Designing a minibinder for a Desulfoluna acyl carrier protein

The target is an acyl carrier protein from Desulfoluna, or possibly one domain of it.

Target sequence: MTVLGKIQATLADILDVDAENIGTETYLFRDLDVESIDLLELAVSLSSEFNIDVNDDEVFLKTLRVYLSEPGDHITDTRAYLMEKYPYLTASRVDEILADQEGGPVLKVKDIADYVTWRSDAA

The starting design is a 90-residue minibinder: SKVAAGQKLLDQHENARDRFIALFKQNKNDPKLLTKIVNYAIDAMAELDEDMADVKSALTEEQFALFEGDFKEVMADLEKLLPKMEKALQ

Backbone model:
Amino acid sequence: MTVLGKIQATLADILDVDAENIGTETYLFRDLDVESIDLLELAVSLSSEFNIDVNDDEVFLKTLRVYLSEPGDHITDTRAYLMEKYPYLTASRVDEILADQEGGPVLKVKDIADYVTWRSDAA
Amino acid sequence: SKVAAGQKLLDQHENARDRFIALFKQNKNDPKLLTKIVNYAIDAMAELDEDMADVKSALTEEQFALFEGDFKEVMADLEKLLPKMEKALQ
Repeated sequence: MTVLGKIQATLADILDVDAENIGTETYLFRDLDVESIDLLELAVSLSSEFNIDVNDDEVFLKTLRVYLSEPGDHITDTRAYLMEKYPYLTASRVDEILADQEGGPVLKVKDIADYVTWRSDAA
Repeated sequence: SKVAAGQKLLDQHENARDRFIALFKQNKNDPKLLTKIVNYAIDAMAELDEDMADVKSALTEEQFALFEGDFKEVMADLEKLLPKMEKALQ
């Protein structure tokens, strides 16, 4: 089973929904309405299943909303900042996030898969 | 309704409490995962306090009395979990 397939199955189990309804472009917050306990269970499951040390602030983009909500005077190049803070995100995904942020939380299933792959390679 | 909204918040916290307890039992021998669970539990207790205060302010005293015991029980269960988690981290 692929990394993405395992994440889809894990999310389906945590949320008690059909895995076939969870795609790469599915938003965790906007589409699945995840709660903090769901994110904790996911982080614990990813750590165990993939034998990686999951950093919740990194994988769930927690600091993103804080930085984007503050005045931009302290961050002069937001695109470069995000690519530095989240090295597992492609330039294209960062551009997508910046265009998408006014619609609410931007985290997608594919981001979780990319994080896991990146963390597994760095181990 | 405000009563229904209060019940929904209580249900969410009761569900989260049960899942925290299960995660602790499953992971009490893994310090890295246990630390993560502890941090989320502390945040959940803060959120529960805020939600309980919001429900109290939105309802009459008689209406809130229907929920007060259950909210306090969830808080008490989380409070009992913290010393067990601290002992497991030693």

The site centres on a helical stretch of the target where Ile37, Leu40, Ala43 and Val44 form a hydrophobic strip. Acidic target residues flank it, with Glu35, Asp38 and Glu41 along one part and Asp53 and Asp56 along another.

From the binder's first helix, Ala16, Phe20 and Leu23 rest on the strip, while Arg19 pairs with target Asp38 and Glu41. Its second helix contributes Leu33, Lys36, Ile37 and Tyr40. All structures and binding changes described here are computed predictions, not laboratory measurements. Each trial makes its swaps in the best design so far and is compared with it.

1. What happens when binder Arg19 goes to Val and Leu33 to Lys? Besides forming its salt bridges, the arginine lies against target Ile37, and the leucine covers target Val44. The variant is expected to be a much weaker binder and is dropped. It cannot be placed reliably on the target, so its contacts are unknown. Losing the salt bridges and putting a charge beside a hydrophobic residue could both contribute.

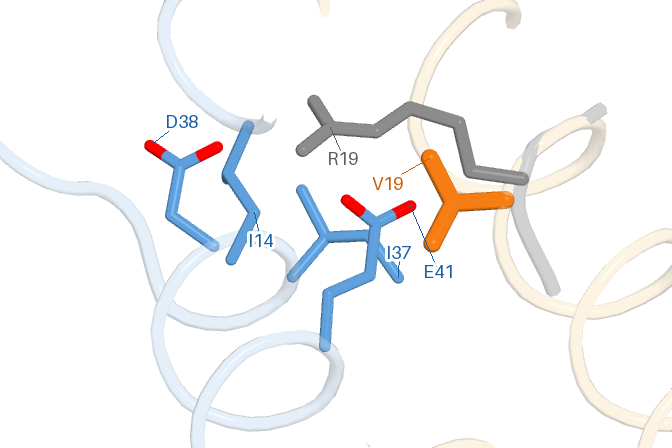
Arg19 to Val, overlaid on the earlier design's pose, with the old side chain gray, the new one orange and target Ile14, Ile37, Asp38 and Glu41 blue. Here and below, any dashes link polar atoms that lie close in one sampled model; the text goes by what most predictions agree on, which may be fewer bonds.

2. How does Arg19 to Tyr fare alone, putting a ring where the arginine meets target Ile37, Asp38 and Glu41? It is predicted to weaken binding greatly, so the starting design stays. The tyrosine lies against target Ile37, Leu40 and Glu41 but forms no salt bridges, and binder Glu47 ends up near the like charge of target Glu35. Ring packing seems a poor substitute for charge pairing here.

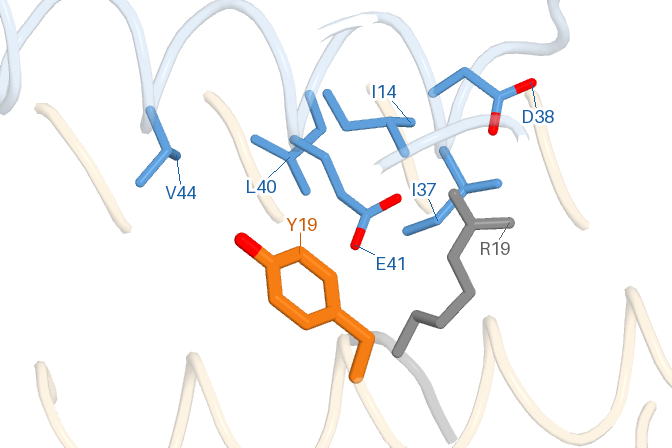
Arg19 to Tyr, with target Ile37, Asp38, Leu40 and Glu41 among the residues drawn.

3. Binder Lys25, on the first helix, has no lasting contact with the target. What does Lys25 to Glu do? This swap is predicted to strengthen binding and becomes part of the best design so far. The glutamate makes no lasting contact either. Elsewhere, binder Tyr40 gains contact with target Ile37 and loses its hydrogen bond to target Asp56, and some other packing is lost. These shifts do not explain the gain.

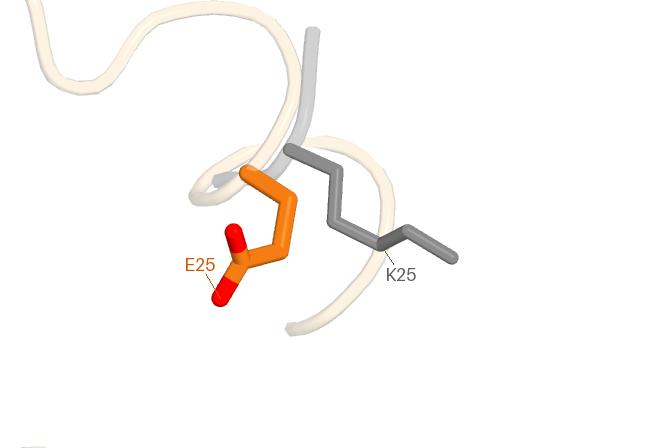
Lys25 to Glu, with no target residue near enough to draw.

4. Binder Lys32 only grazes target Asn51, so what comes of Lys32 to Trp? The result is expected to be a weaker binder and is set aside. The tryptophan reaches target Ser47 and Asp53, but binder Leu23 loses contact with target Val44. The bulky ring may gain a polar edge at the expense of the fit on the hydrophobic strip.

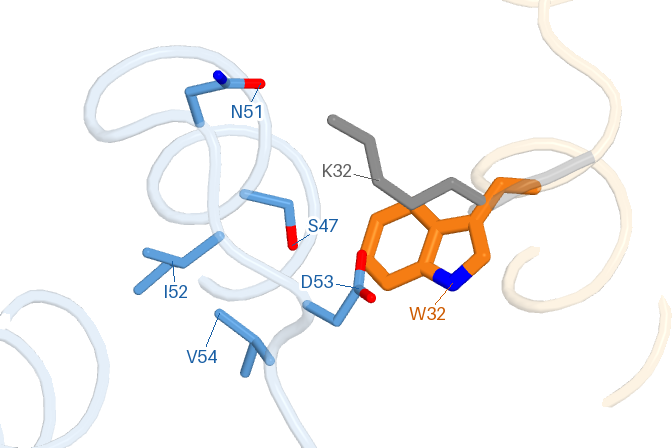
Lys32 to Trp, beside target Ser47, Asn51, Ile52, Asp53 and Val54.

5. Does Asn27 to Gln matter, given that this binder asparagine just brushes target Val44? Predicted binding is about the same, and the swap is not kept. The longer glutamine does settle against that valine, but a polar side chain probably gains little from such a contact.

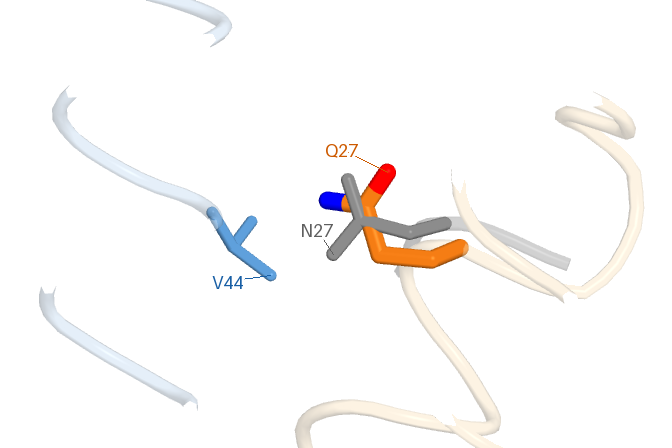
Asn27 to Gln, beside target Val44.

6. What if Arg19 to Asn is combined with Tyr40 to Ser? The arginine bridges to target Asp38 and Glu41, and the tyrosine covers target Ser36, Ile37 and Leu40. The pair is predicted to weaken binding sharply and is discarded. The asparagine still touches target Ile37 and hydrogen bonds to Glu41, without salt bridges, while the serine reaches only target Leu40. Lost charge pairing and lost packing are both plausible causes.

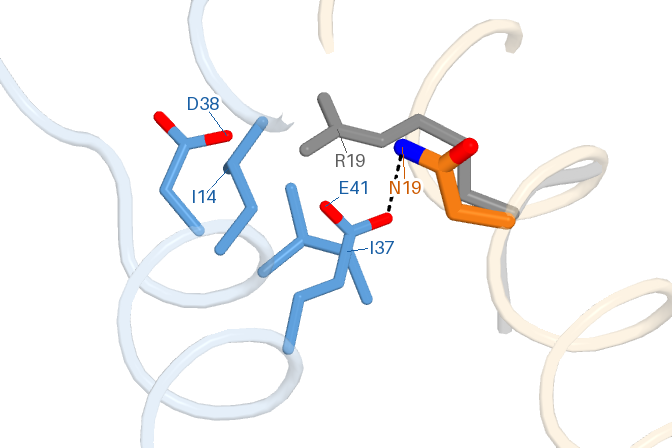
Arg19 to Asn, with target Ile14, Ile37, Asp38 and Glu41.

7. What follows from Arg19 to Tyr together with Asn27 to Tyr, replacing the salt-bridging arginine and the asparagine at the fringe of target Val44? A much weaker binder is expected, and neither swap is kept. Binder Tyr19 contacts target Ile37 and Glu41, and binder Tyr27 rests on target Val44. The outcome resembles trial 2, which suggests that the added ring cannot make up for the arginine.

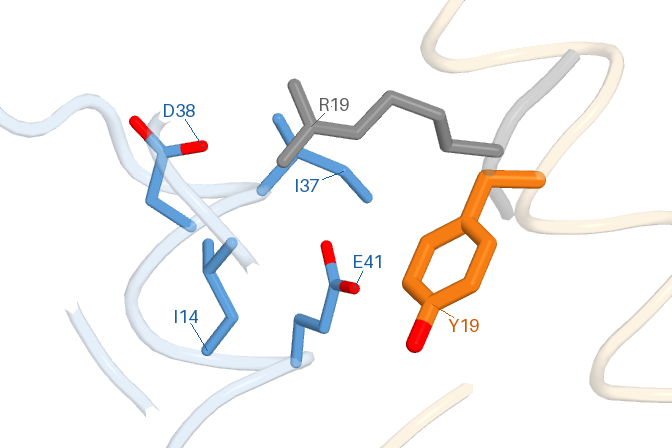
Arg19 to Tyr, with target Ile14, Ile37, Asp38 and Glu41.

8. Binder Arg19 faces target Asp38 and Glu41, and binder Leu33 sits on target Val44. How do Arg19 to Glu and Leu33 to Met fare together? They are predicted to weaken binding and are dropped. The glutamate lies close to target Glu41, where repulsion is likely, while the methionine spans target Val44 and Ser47. The loss is smaller than with neutral tyrosine at position 19, so charge is probably not the whole story. The methionine may compensate, but no trial isolates it.

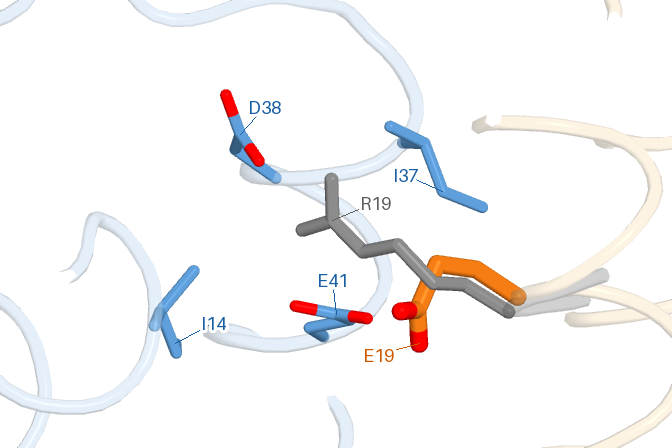
Arg19 to Glu, with target Ile14, Ile37, Asp38 and Glu41.

9. What about Ala5 to Glu and Ala58 to Leu, at binder positions with no regular target contact? Binding is expected to stay about level, and the alanines remain. Neither new side chain engages the target, which fits the outcome.

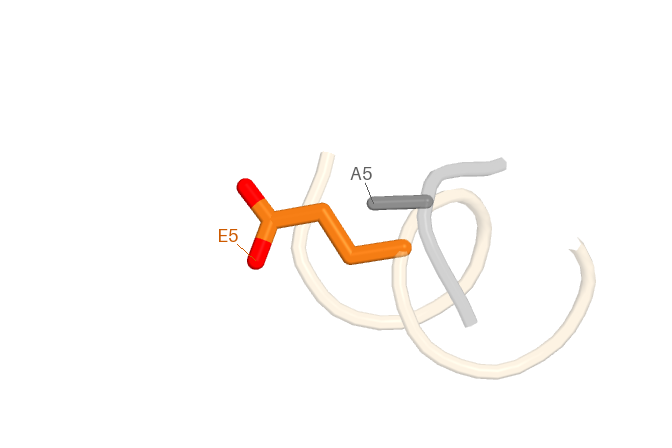
Ala5 to Glu, with no target residue within drawing range.

10. Does Lys32 to Asn make a difference where the binder lysine skims target Asn51? It is predicted to leave binding essentially unchanged and is not adopted. The asparagine has no lasting target contact, so the lysine's light touch probably adds little. That also suggests the cost in trial 4 comes from adding tryptophan more than from removing lysine.

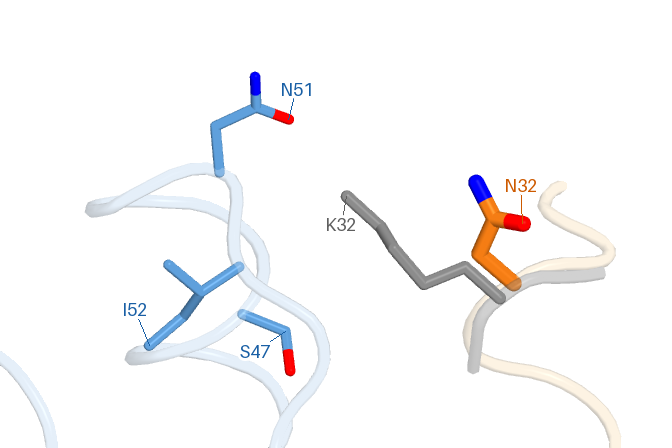
Lys32 to Asn, near target Ser47, Asn51 and Ile52.

11. Binder Lys36 lies across target Leu40 and Ala43, hydrogen bonds to the backbone of target Val54 and forms a salt bridge with target Asp56. What happens when Lys36 to Asn joins Arg19 to Glu, which replaces the partner of target Asp38 and Glu41? The variant is expected to be a far weaker binder and is rejected. Its position on the target is too uncertain to read contacts from. Removing the positive partners of both acidic patches may leave little to orient the binder.

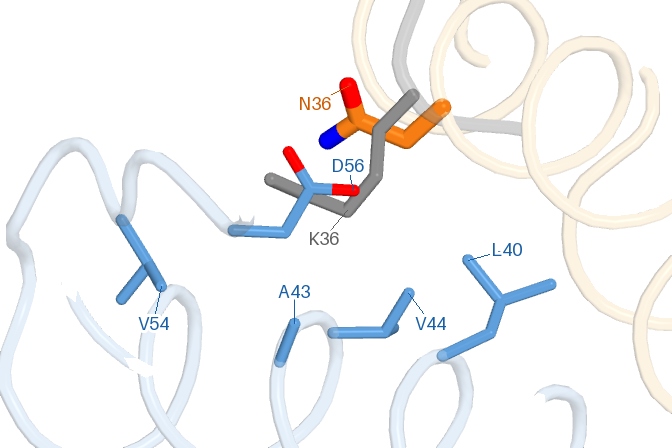
Lys36 to Asn, with target Leu40, Ala43, Val44, Val54 and Asp56.

12. The small binder Ala16 touches target Ile37. What does Ala16 to Phe bring? It is predicted to weaken binding, so the alanine stays. The phenylalanine contacts target Ser36 and Ile37, while binder Tyr40 loses those same contacts and hydrogen bonds to target Asp56 and Lys62. The new ring may be competing for surface that is already covered.

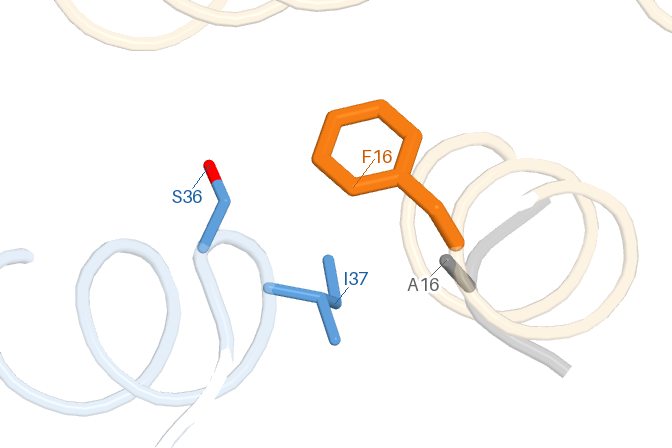
Ala16 to Phe, beside target Ser36 and Ile37.

13. How do Ala16 to Tyr and Leu23 to Lys play out, when the alanine touches target Ile37 and the leucine spans target Leu40, Glu41 and Val44? A weaker binder is expected, and the pair is left behind. The tyrosine meets target Glu35 and Ile37, while the lysine keeps only target Glu41, without a salt bridge. Crowding at position 16 or lost hydrophobic cover at position 23 could be responsible, despite a new salt bridge from binder Lys32 to target Asp53.

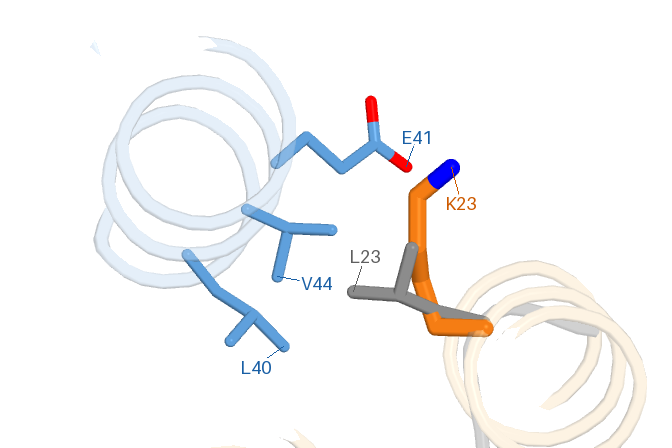
Leu23 to Lys, with target Leu40, Glu41 and Val44.

14. What is the effect of Arg19 to Lys with Tyr40 to Val? The arginine pairs with target Asp38 and Glu41, and the tyrosine lies over target Ser36, Ile37 and Leu40. Together the swaps are predicted to weaken binding and are not kept. The lysine bridges only to target Glu41, and the valine touches only target Leu40. Arginine's broad charged head may serve neighbouring acids better than lysine's amine, though the smaller residue at position 40 could also explain the loss.

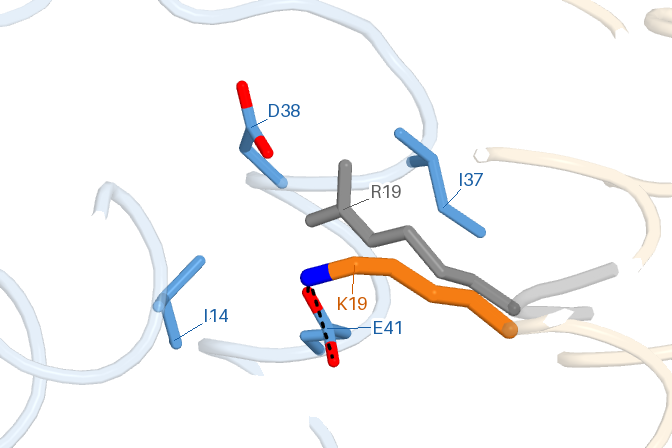
Arg19 to Lys, with target Ile14, Ile37, Asp38 and Glu41.

15. What does Asn27 to Trp change, where the binder asparagine hardly reaches target Val44? The variant is expected to bind about as well as before, and the asparagine is retained. The tryptophan lies against target Val44 and Ser48. As with glutamine, extra contact at this rim seems to count for little.

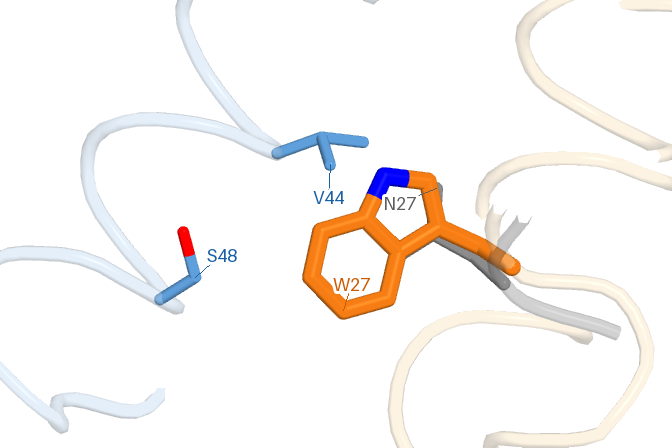
Asn27 to Trp, beside target Val44 and Ser48.

16. Binder Leu9 has no consistent contact with the target. How does Leu9 to Val fare? No real change in binding is predicted, and the best design so far stands. The valine also stays clear of the target, and the binder appears to tolerate the smaller side chain.

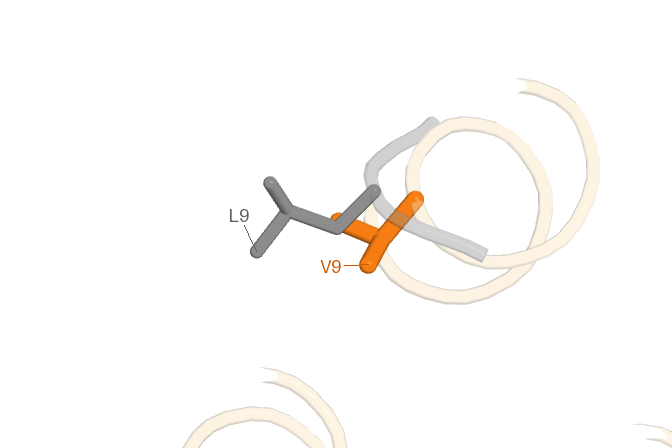
Leu9 to Val, with no target residue close enough to show.

17. What results from Gln12 to Leu and Lys36 to Glu? The glutamine hydrogen bonds to target Glu35, and the lysine engages target Leu40, Ala43, Val54 and Asp56. The swaps are predicted to weaken binding severely and are discarded. The leucine scarcely reaches target Glu35, while the glutamate loses the lysine's interactions and sits near the like charge of target Asp56. The charge reversal is a likely cause, though the glutamine's lost hydrogen bond may share the blame.

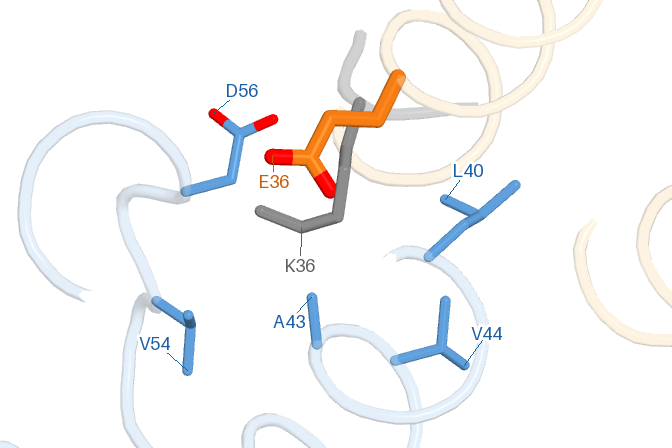
Lys36 to Glu, with target Leu40, Ala43, Val44, Val54 and Asp56.

18. What happens when Leu9 to Val comes with His13 to Tyr, neither binder residue being in steady touch with the target? This variant is expected to be a stronger binder, and both swaps are carried forward. Neither new residue makes a lasting target contact, but binder Phe20 regains target Ile37, and binder Ile37 regains target Leu40. Binder Tyr40 trades its contact with target Ile37 for a hydrogen bond to target Asp56. Since the valine alone changes little in trial 16, the new tyrosine probably matters, alone or with the valine, perhaps by adjusting how the helices sit.

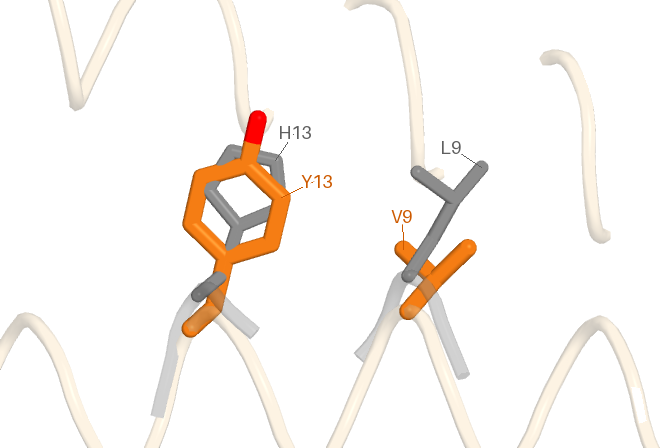
Leu9 to Val and His13 to Tyr, with no target residue near enough to draw.

The best design overall comes from trial 18 and carries Leu9 to Val, His13 to Tyr and Lys25 to Glu. It is expected to be a much stronger binder than the starting design, and its interface is modelled with confidence.

Final sequence: SKVAAGQKVLDQYENARDRFIALFEQNKNDPKLLTKIVNYAIDAMAELDEDMADVKSALTEEQFALFEGDFKEVMADLEKLLPKMEKALQ

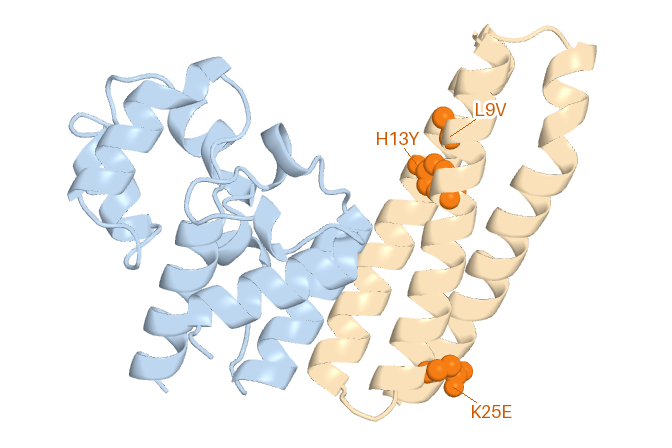
The whole final complex, with the target pale blue, the binder pale orange and the side chains that differ from the start as orange spheres.

The predictions favor a binder that covers the target's hydrophobic strip and meets the acids on either side with long, positive side chains. That means arginine at binder position 19, for target Asp38 and Glu41, and lysine at binder position 36, for target Asp56 and the Val54 backbone. Between them, the binder's hydrophobic Phe20, Leu23, Leu33 and Ile37 cover target Ile37, Leu40 and Val44. Binder Tyr40 combines ring packing with hydrogen bonds to target Asp56 and Lys62, and binder Gln12 offers a hydrogen bond to target Glu35. Of these positions, only 19 is changed alone, so the case for the others rests on paired swaps or modelled contacts.

The predictions argue against removing or reversing the positive charges at binder positions 19 and 36, putting lysine over the strip, shrinking binder Tyr40, or adding large rings at binder positions 16 and 32. More contact from binder position 27 brings no clear benefit. The predicted gains come from keeping the contact residues and changing positions that do not steadily touch the target.